An arginine stands out at this site, beside a small hydrophobic patch on a largely helical surface rich in acidic side chains. The target is an HTH cro/C1-type domain-containing protein from a Thermoprotei archaeon, and the binder is a nanobody, numbered sequentially along its chain. All structures and binding outcomes here are predictions from modeled complexes, not measurements.

Target sequence: MVRTRCELATKYVIPAVRALVASILVSKYGLTQVEAAKKMGTTQAAISYYLNSKRGFKAITILKKNREILKDIEDFTEAIYRENLSEEELAGALCRICRKIRDISEFKIY

Starting nanobody: DVQLQESGGGLVQAGGSLRLSCAASGSILSFYKMGWWRQAPGKEREFVARITGRVVIGLADSVKGRFTISIDSAENTLALQMNRLKPEDTAVYYCFAENDRLYWGQGTQVTVSS

The two are predicted to dock like this:
Amino acid sequence: MVRTRCELATKYVIPAVRALVASILVSKYGLTQVEAAKKMGTTQAAISYYLNSKRGFKAITILKKNREILKDIEDFTEAIYRENLSEEELAGALCRICRKIRDISEFKIY
Amino acid sequence: DVQLQESGGGLVQAGGSLRLSCAASGSILSFYKMGWWRQAPGKEREFVARITGRVVIGLADSVKGRFTISIDSAENTLALQMNRLKPEDTAVYYCFAENDRLYWGQGTQVTVSS
């Protein structure tokens, strides 16, 4: 059960959350995309690729409409900005947010 | 000057549950990091869990799946829900909060009997 949901989260949800976090780091906290990618333990290319896709745009729009999920993403982004989170901390927090997202109706059919 | 006050500790049988609370004298929203550490007799302090806002940033491997950390801004408290308690969870549990300084509570005793 959890393994199947993790596969869907990896393919669609996790990249959307990462892209939204990067967008907030740039827009609210004034980082460049390179700086945001470094803080998130990923590459600028990975972030830019997802942000320029139709799937990425749609997924981010869905996330922004859910107030509880958006607040969680904003809190996660603040932690990323203020600290140098370890790879384990980043992955763990991301996984916990992803689990909440799996239950909203727009993502359940993935 | 911020003071942290833990409550909810006590004696419980193995397999049971307890909920710890940590009340802050100042606004809990002023801290970007809050959490729990514990210290068993004769051992070093051990990290348990930490949170920023409502997002859990860290959980010790020994408590994953059993403990849940949360923040209630309306009640101005930090909580630790401890389920399926084991004798090795016996310790004094300390709340901590951080902004420009690090603050600690006085601790609350949790004892888990077999």

That arginine is the target's R96, and the patch includes its F76, A79 and L85. The nanobody approaches mainly through CDR2, with help from Y32 in CDR1 and K64 in the framework. Each candidate is compared with the template, the best design so far, which at first is the starting nanobody.

The first candidate is R50V+I57T, in CDR2. R50 forms salt bridges with the target's E83 and E89, and I57 rests against its A79 and L85. With the template as reference, predicted affinity following R50V+I57T decreases sharply. No reliable bound arrangement emerges, so there are no new contacts to read. Valine cannot pair with glutamates and threonine offers less hydrophobic surface, so either could be responsible.

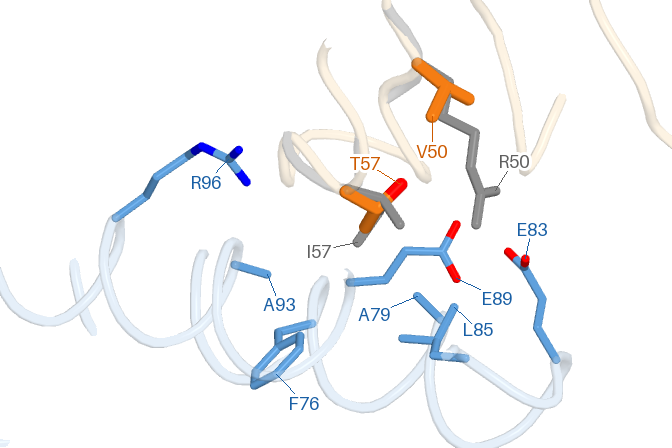
R50V+I57T is overlaid on the template's pose near target A79, E83, L85 and E89, with old side chains gray, new ones orange and target residues blue. Only one of the repeated predictions is pictured each time, with dashes for its possible hydrogen bonds; the text follows the consensus of the predictions, so the two can differ.

Next is K33H+V55Y+L59Q. K33 in CDR1 grazes the target's E83, V55 lies against its D72 and D75, and L59 has no stable partner. Against the target, this form is predicted to perform worse than the template. Its placement is uncertain. Tyrosine may be too large for valine's space, though the other mutations could contribute.

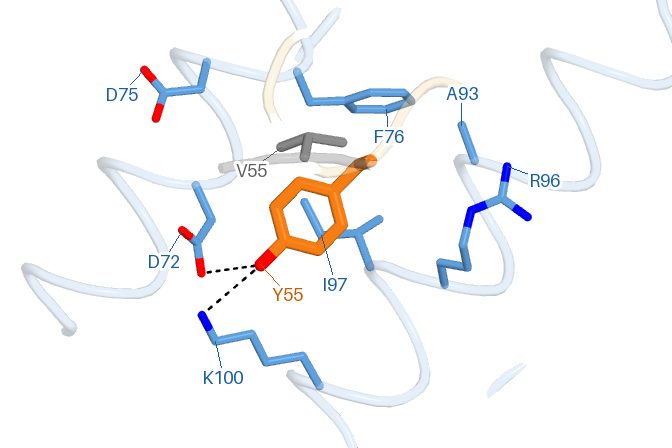
V55Y is shown with target D72, D75, F76 and R96.

In T52V+V56Y, the original T52 touches the target's A79, while V56 leans on its R96 and makes a backbone hydrogen bond with it. For this variant, we'd expect binding to be much weaker than the template's. The model cannot settle on a complex. Threonine and valine are similar in size, which makes the bulky tyrosine the likelier culprit, though it is not tested alone.

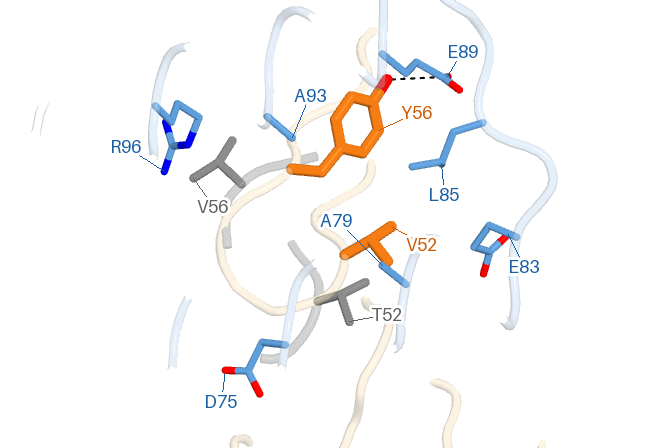
T52V+V56Y is shown with target A79, L85 and R96.

R50A+L59Y changes the arginine that bridges to target E83 and E89, along with a leucine that makes no lasting contact. In the model, the pair appears to impair binding severely, and no dependable pose results. Both candidates that remove R50 fare badly, suggesting that its charge matters, although each carries another mutation.

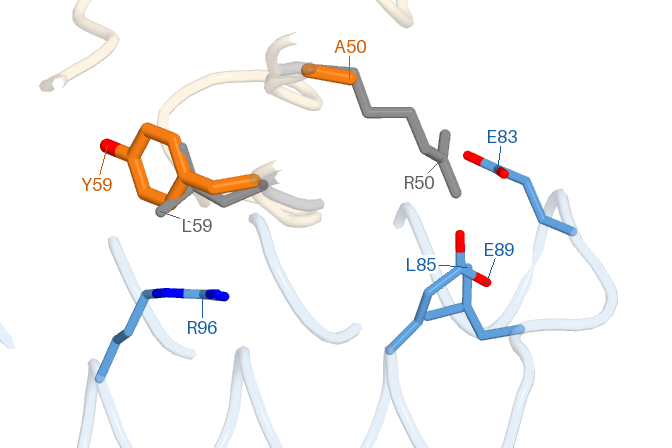
R50A+L59Y is overlaid on the template's pose near target E83, L85, E89 and R96.

G53F+R54Q+L59I follows. G53 only brushes the target's D75, R54 makes a backbone hydrogen bond with that aspartate, and L59 is unengaged. Introduced into this binder, the trio is a predicted setback for binding. The docking is uncertain, but a phenyl ring in place of glycine could plausibly crowd the target helix.

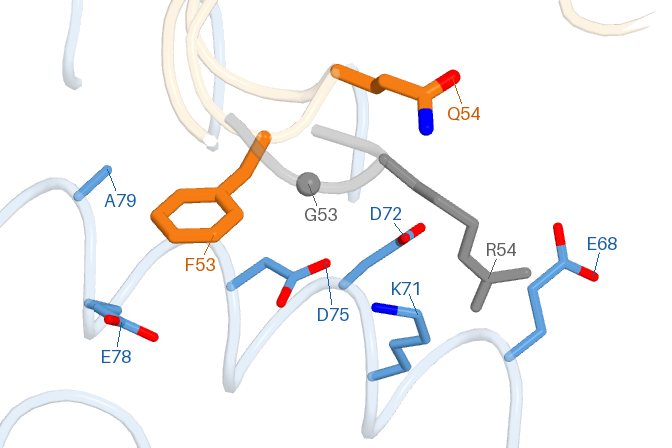
G53F+R54Q is shown with target D72, D75, E78 and A79.

L29D+R54S+D100S revisits R54, with its backbone bond to target D75, and alters L29 in CDR1 and D100 in CDR3, neither in steady contact. Predicted affinity after these mutations: about unchanged. S54 keeps the backbone bond and adds a hydrogen bond to target D72, while D29 and S100 stay out of contact. The arginine side chain seems dispensable here, but the template stays as it is.

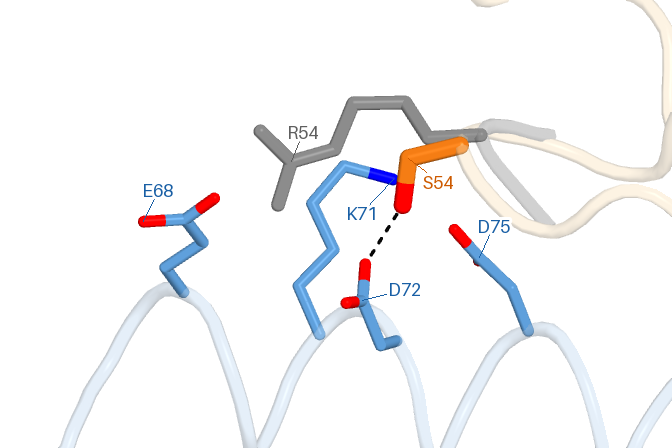
R54S is shown with target D72 and D75.

In T52I+R54S, the outgoing threonine touches target A79 and the outgoing arginine bonds through the backbone to D75. Relative to the template, modeled affinity increases. I52 reaches both A79 and E83 of the target, and S54 hydrogen-bonds to its D72 and D75. The binder's Y32 gains a hydrogen bond to E83, while I57 leaves A79. Isoleucine probably covers the nonpolar surface more fully, though its effect is not isolated. This candidate becomes the template.

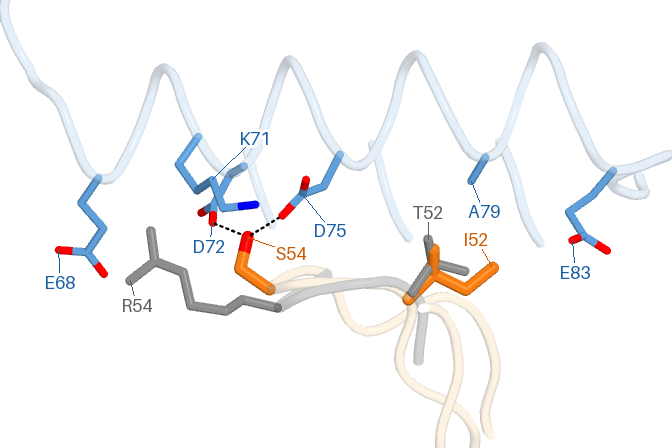
T52I+R54S is shown with target D72, D75, A79 and E83.

V55R+L59W replaces a valine now nestled against target D72 and I97, plus the idle L59. This form is expected to perform far worse than the template. No credible complex is found. Arginine might seem suited to the nearby aspartates, but it would also approach the target's R96 and K100, and its length may not fit.

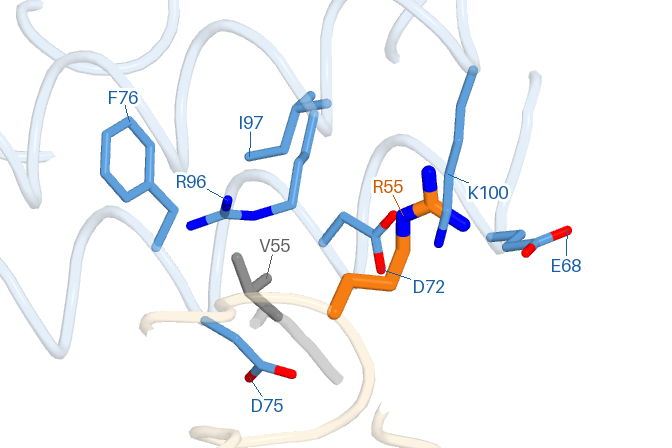
V55R is overlaid on the template's pose near target D72, R96, I97 and K100.

I52F+G53D alters the isoleucine lying on target A79 and E83 and the glycine skimming D75. We'd expect binding to be much weaker than the template's. With no trustworthy pose, the reasons are conjecture: aspartate would put a negative charge beside D75, and phenylalanine may overfill the space above A79.

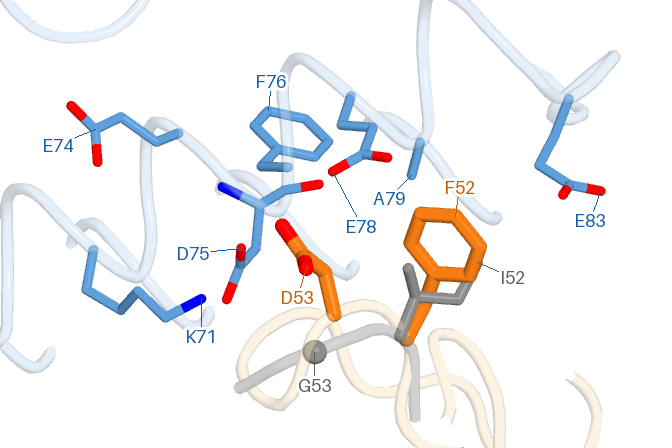
I52F+G53D is overlaid on the template's pose near target D75, A79 and E83.

Next comes K33S+S54A+V55I. In this template K33 forms a salt bridge with target E83, S54 hydrogen-bonds to D72 and D75, and V55 meets D72 and I97. Computationally, the set appears to impair binding greatly, and its position on the target is unresolved. It removes a charge and a hydroxyl while enlarging the valine, and these effects cannot be separated.

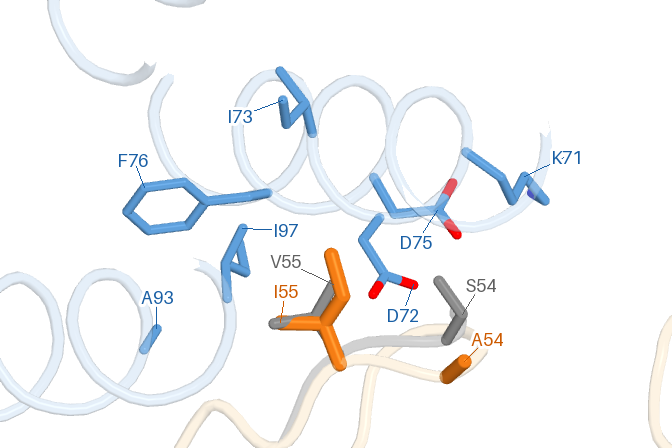
S54A+V55I is overlaid on the template's pose near target D72, D75 and I97.

S54R+V56Y+I57Y changes the serine bonded to target D72 and D75, the valine held against R96, and an isoleucine that now touches E89. In this binder, the combination is a major predicted setback. The model offers no convincing placement. Adjacent tyrosines may be more than this closely fitted loop can accommodate.

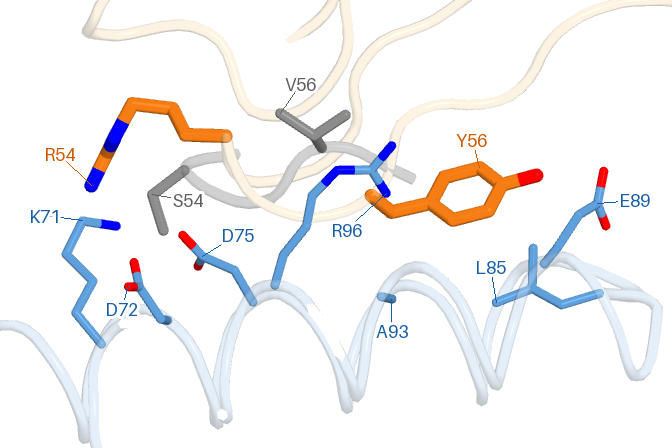
S54R+V56Y is shown with target D72, D75, L85 and R96.

In L29D+G53A+D100K, only G53 starts with a steady target contact, a slight one with D75. Predicted affinity after these mutations: greatly improved. A53 presses against D75 and the loop's contacts shift. The binder's V55 gains a backbone hydrogen bond with target R96, and V56 reaches F76 and L85, while S54 loses its bonds to D72 and D75. The methyl group may seat the loop better on the hydrophobic patch. D29 and K100 of the binder make no steady contact, though the lysine could help at long range near an acidic surface. All three mutations enter the template.

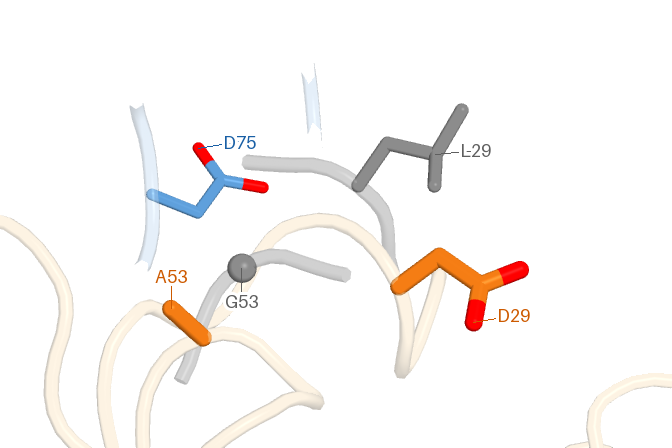
L29D+G53A is shown with target D75.

A53G+N99R takes away the methyl group resting on target D75 and changes a CDR3 asparagine with no stable partner. Measured against the template's prediction, modeled affinity decreases. G53 only skims D75, and R99 finds no partner. S54 recovers its hydrogen bonds, but V55 loses its backbone bond to target R96 and V56 leaves F76 and L85. This reversal suggests that the alanine supports the loop's seating in this template, though N99R may also matter.

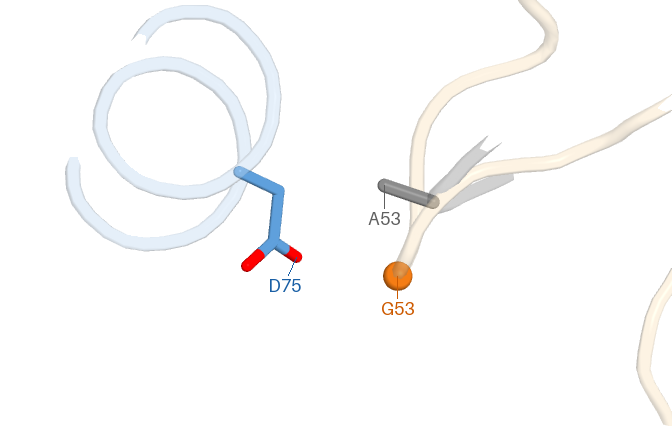
A53G is shown with target D75.

K33H+I57W+G58N affects the lysine paired with target E83, the isoleucine now lying along R96, and a glycine that grazes E89. This form is predicted to perform far worse than the template. No well-defined complex forms. Histidine, mostly uncharged, is probably a poor substitute in a salt bridge, and tryptophan may crowd R96.

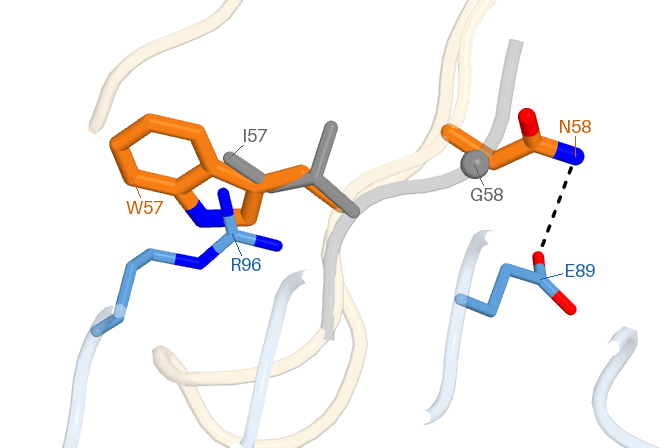
I57W+G58N is shown with target E89 and R96.

For V56P+I57L, the starting point is V56 against target F76, L85 and E89, and I57 against R96. We'd expect much weaker binding than the template's. Again the pose is indeterminate. Proline restricts the backbone and removes an amide hydrogen, and leucine branches differently from isoleucine, so the loop may lose its shape.

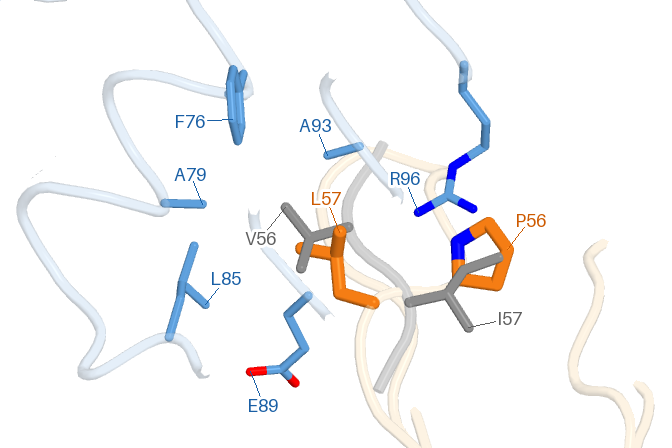
V56P+I57L is overlaid on the template's pose near target F76, L85, E89 and R96.

A53G+G58K+N99R changes the alanine on target D75, the glycine at the edge of E89, and the unpartnered N99. In the model, it appears to improve binding. K58 lies against E89, G53 brushes D75, and R99 stays clear. S54 hydrogen-bonds to target D72 and K100, V55 adds packing against R96, and V56 leaves E89. Since A53G+N99R alone is predicted to lose ground, G58K earns the credit in this background. Lysine likely supplies both contact surface and favorable charge near E89, although no salt bridge is seen between them. This becomes the template.

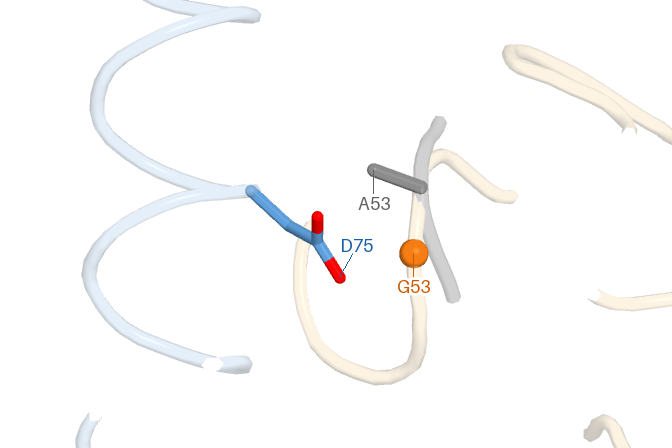
A53G is shown with target D75.

I52T+K58A swaps out the isoleucine spanning target A79 and E83 and the lysine beside E89. Introduced into this binder, it is a large predicted setback. T52 reaches only A79, and A58 makes just glancing contact with E89 and R96. S54 trades target K100 for D75, V55 gains F76 but loses packing against R96, and V56 leaves A79. Shortening both side chains probably loosens the loop.

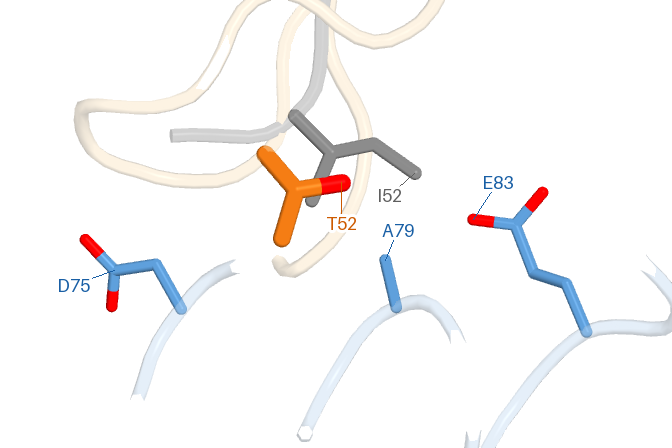
I52T is shown with target D75, A79 and E83.

I52T+S54R+K58A changes those same contacts with target A79, E83 and E89, plus the serine bonded to its D72 and K100. Predicted affinity after these mutations: greatly reduced. T52 and A58 again make diminished contact, and R54 has only a backbone bond to D75. The binder's R50 regains a salt bridge with E83, but Y32 loses its hydrogen bond there, and the hold on R96 passes from V55 to V56. This resembles the starting interface, and arginine evidently does not make up for the other losses.

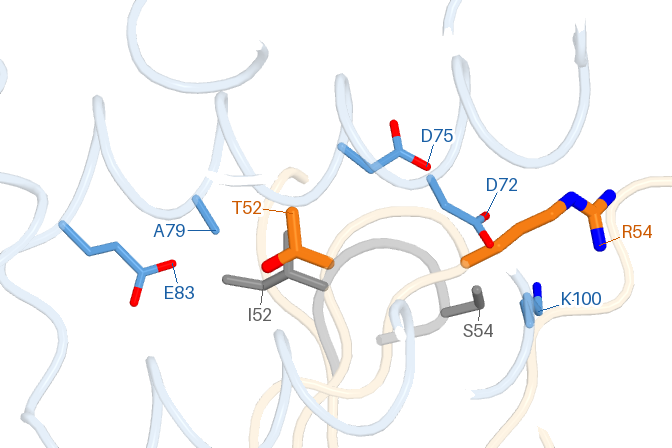
I52T+S54R is shown with target D72, D75, A79, E83 and K100.

The best design overall is the template produced by A53G+G58K+N99R. It differs from the start by L29D+T52I+R54S+G58K+N99R+D100K and is predicted to bind far better, with a confidently modeled interface.

Final nanobody: DVQLQESGGGLVQAGGSLRLSCAASGSIDSFYKMGWWRQAPGKEREFVARIIGSVVIKLADSVKGRFTISIDSAENTLALQMNRLKPEDTAVYYCFAERKRLYWGQGTQVTVSS

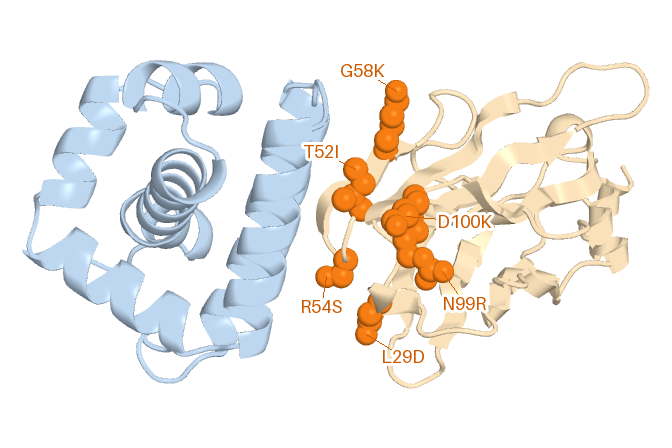
The whole final complex is shown with the target pale blue, the binder pale orange, and side chains that differ from the start as orange spheres.

For this target, the predictions favor a compact, aliphatic CDR2 flanked by positive charge. The binder's I52 covers target A79 and E83, V56 sits on F76, A79 and L85, and V55 and I57 hold R96, with a backbone hydrogen bond from V55. A small polar serine suits binder position 54, near target D72 and K100, and both glycine and alanine at 53 appear in improved designs.

Around this core, the models favor the binder's K33 and Y32 at target E83, R50 and K58 at E89, and K64 at E88. They disfavor candidates that remove the basic side chains at 33, 50 or 58, put aromatic rings at 52, 53 or 55 through 57, or introduce aspartate at 53, arginine at 55 or proline at 56. Because these mutations come in groups, such warnings describe patterns rather than isolated effects.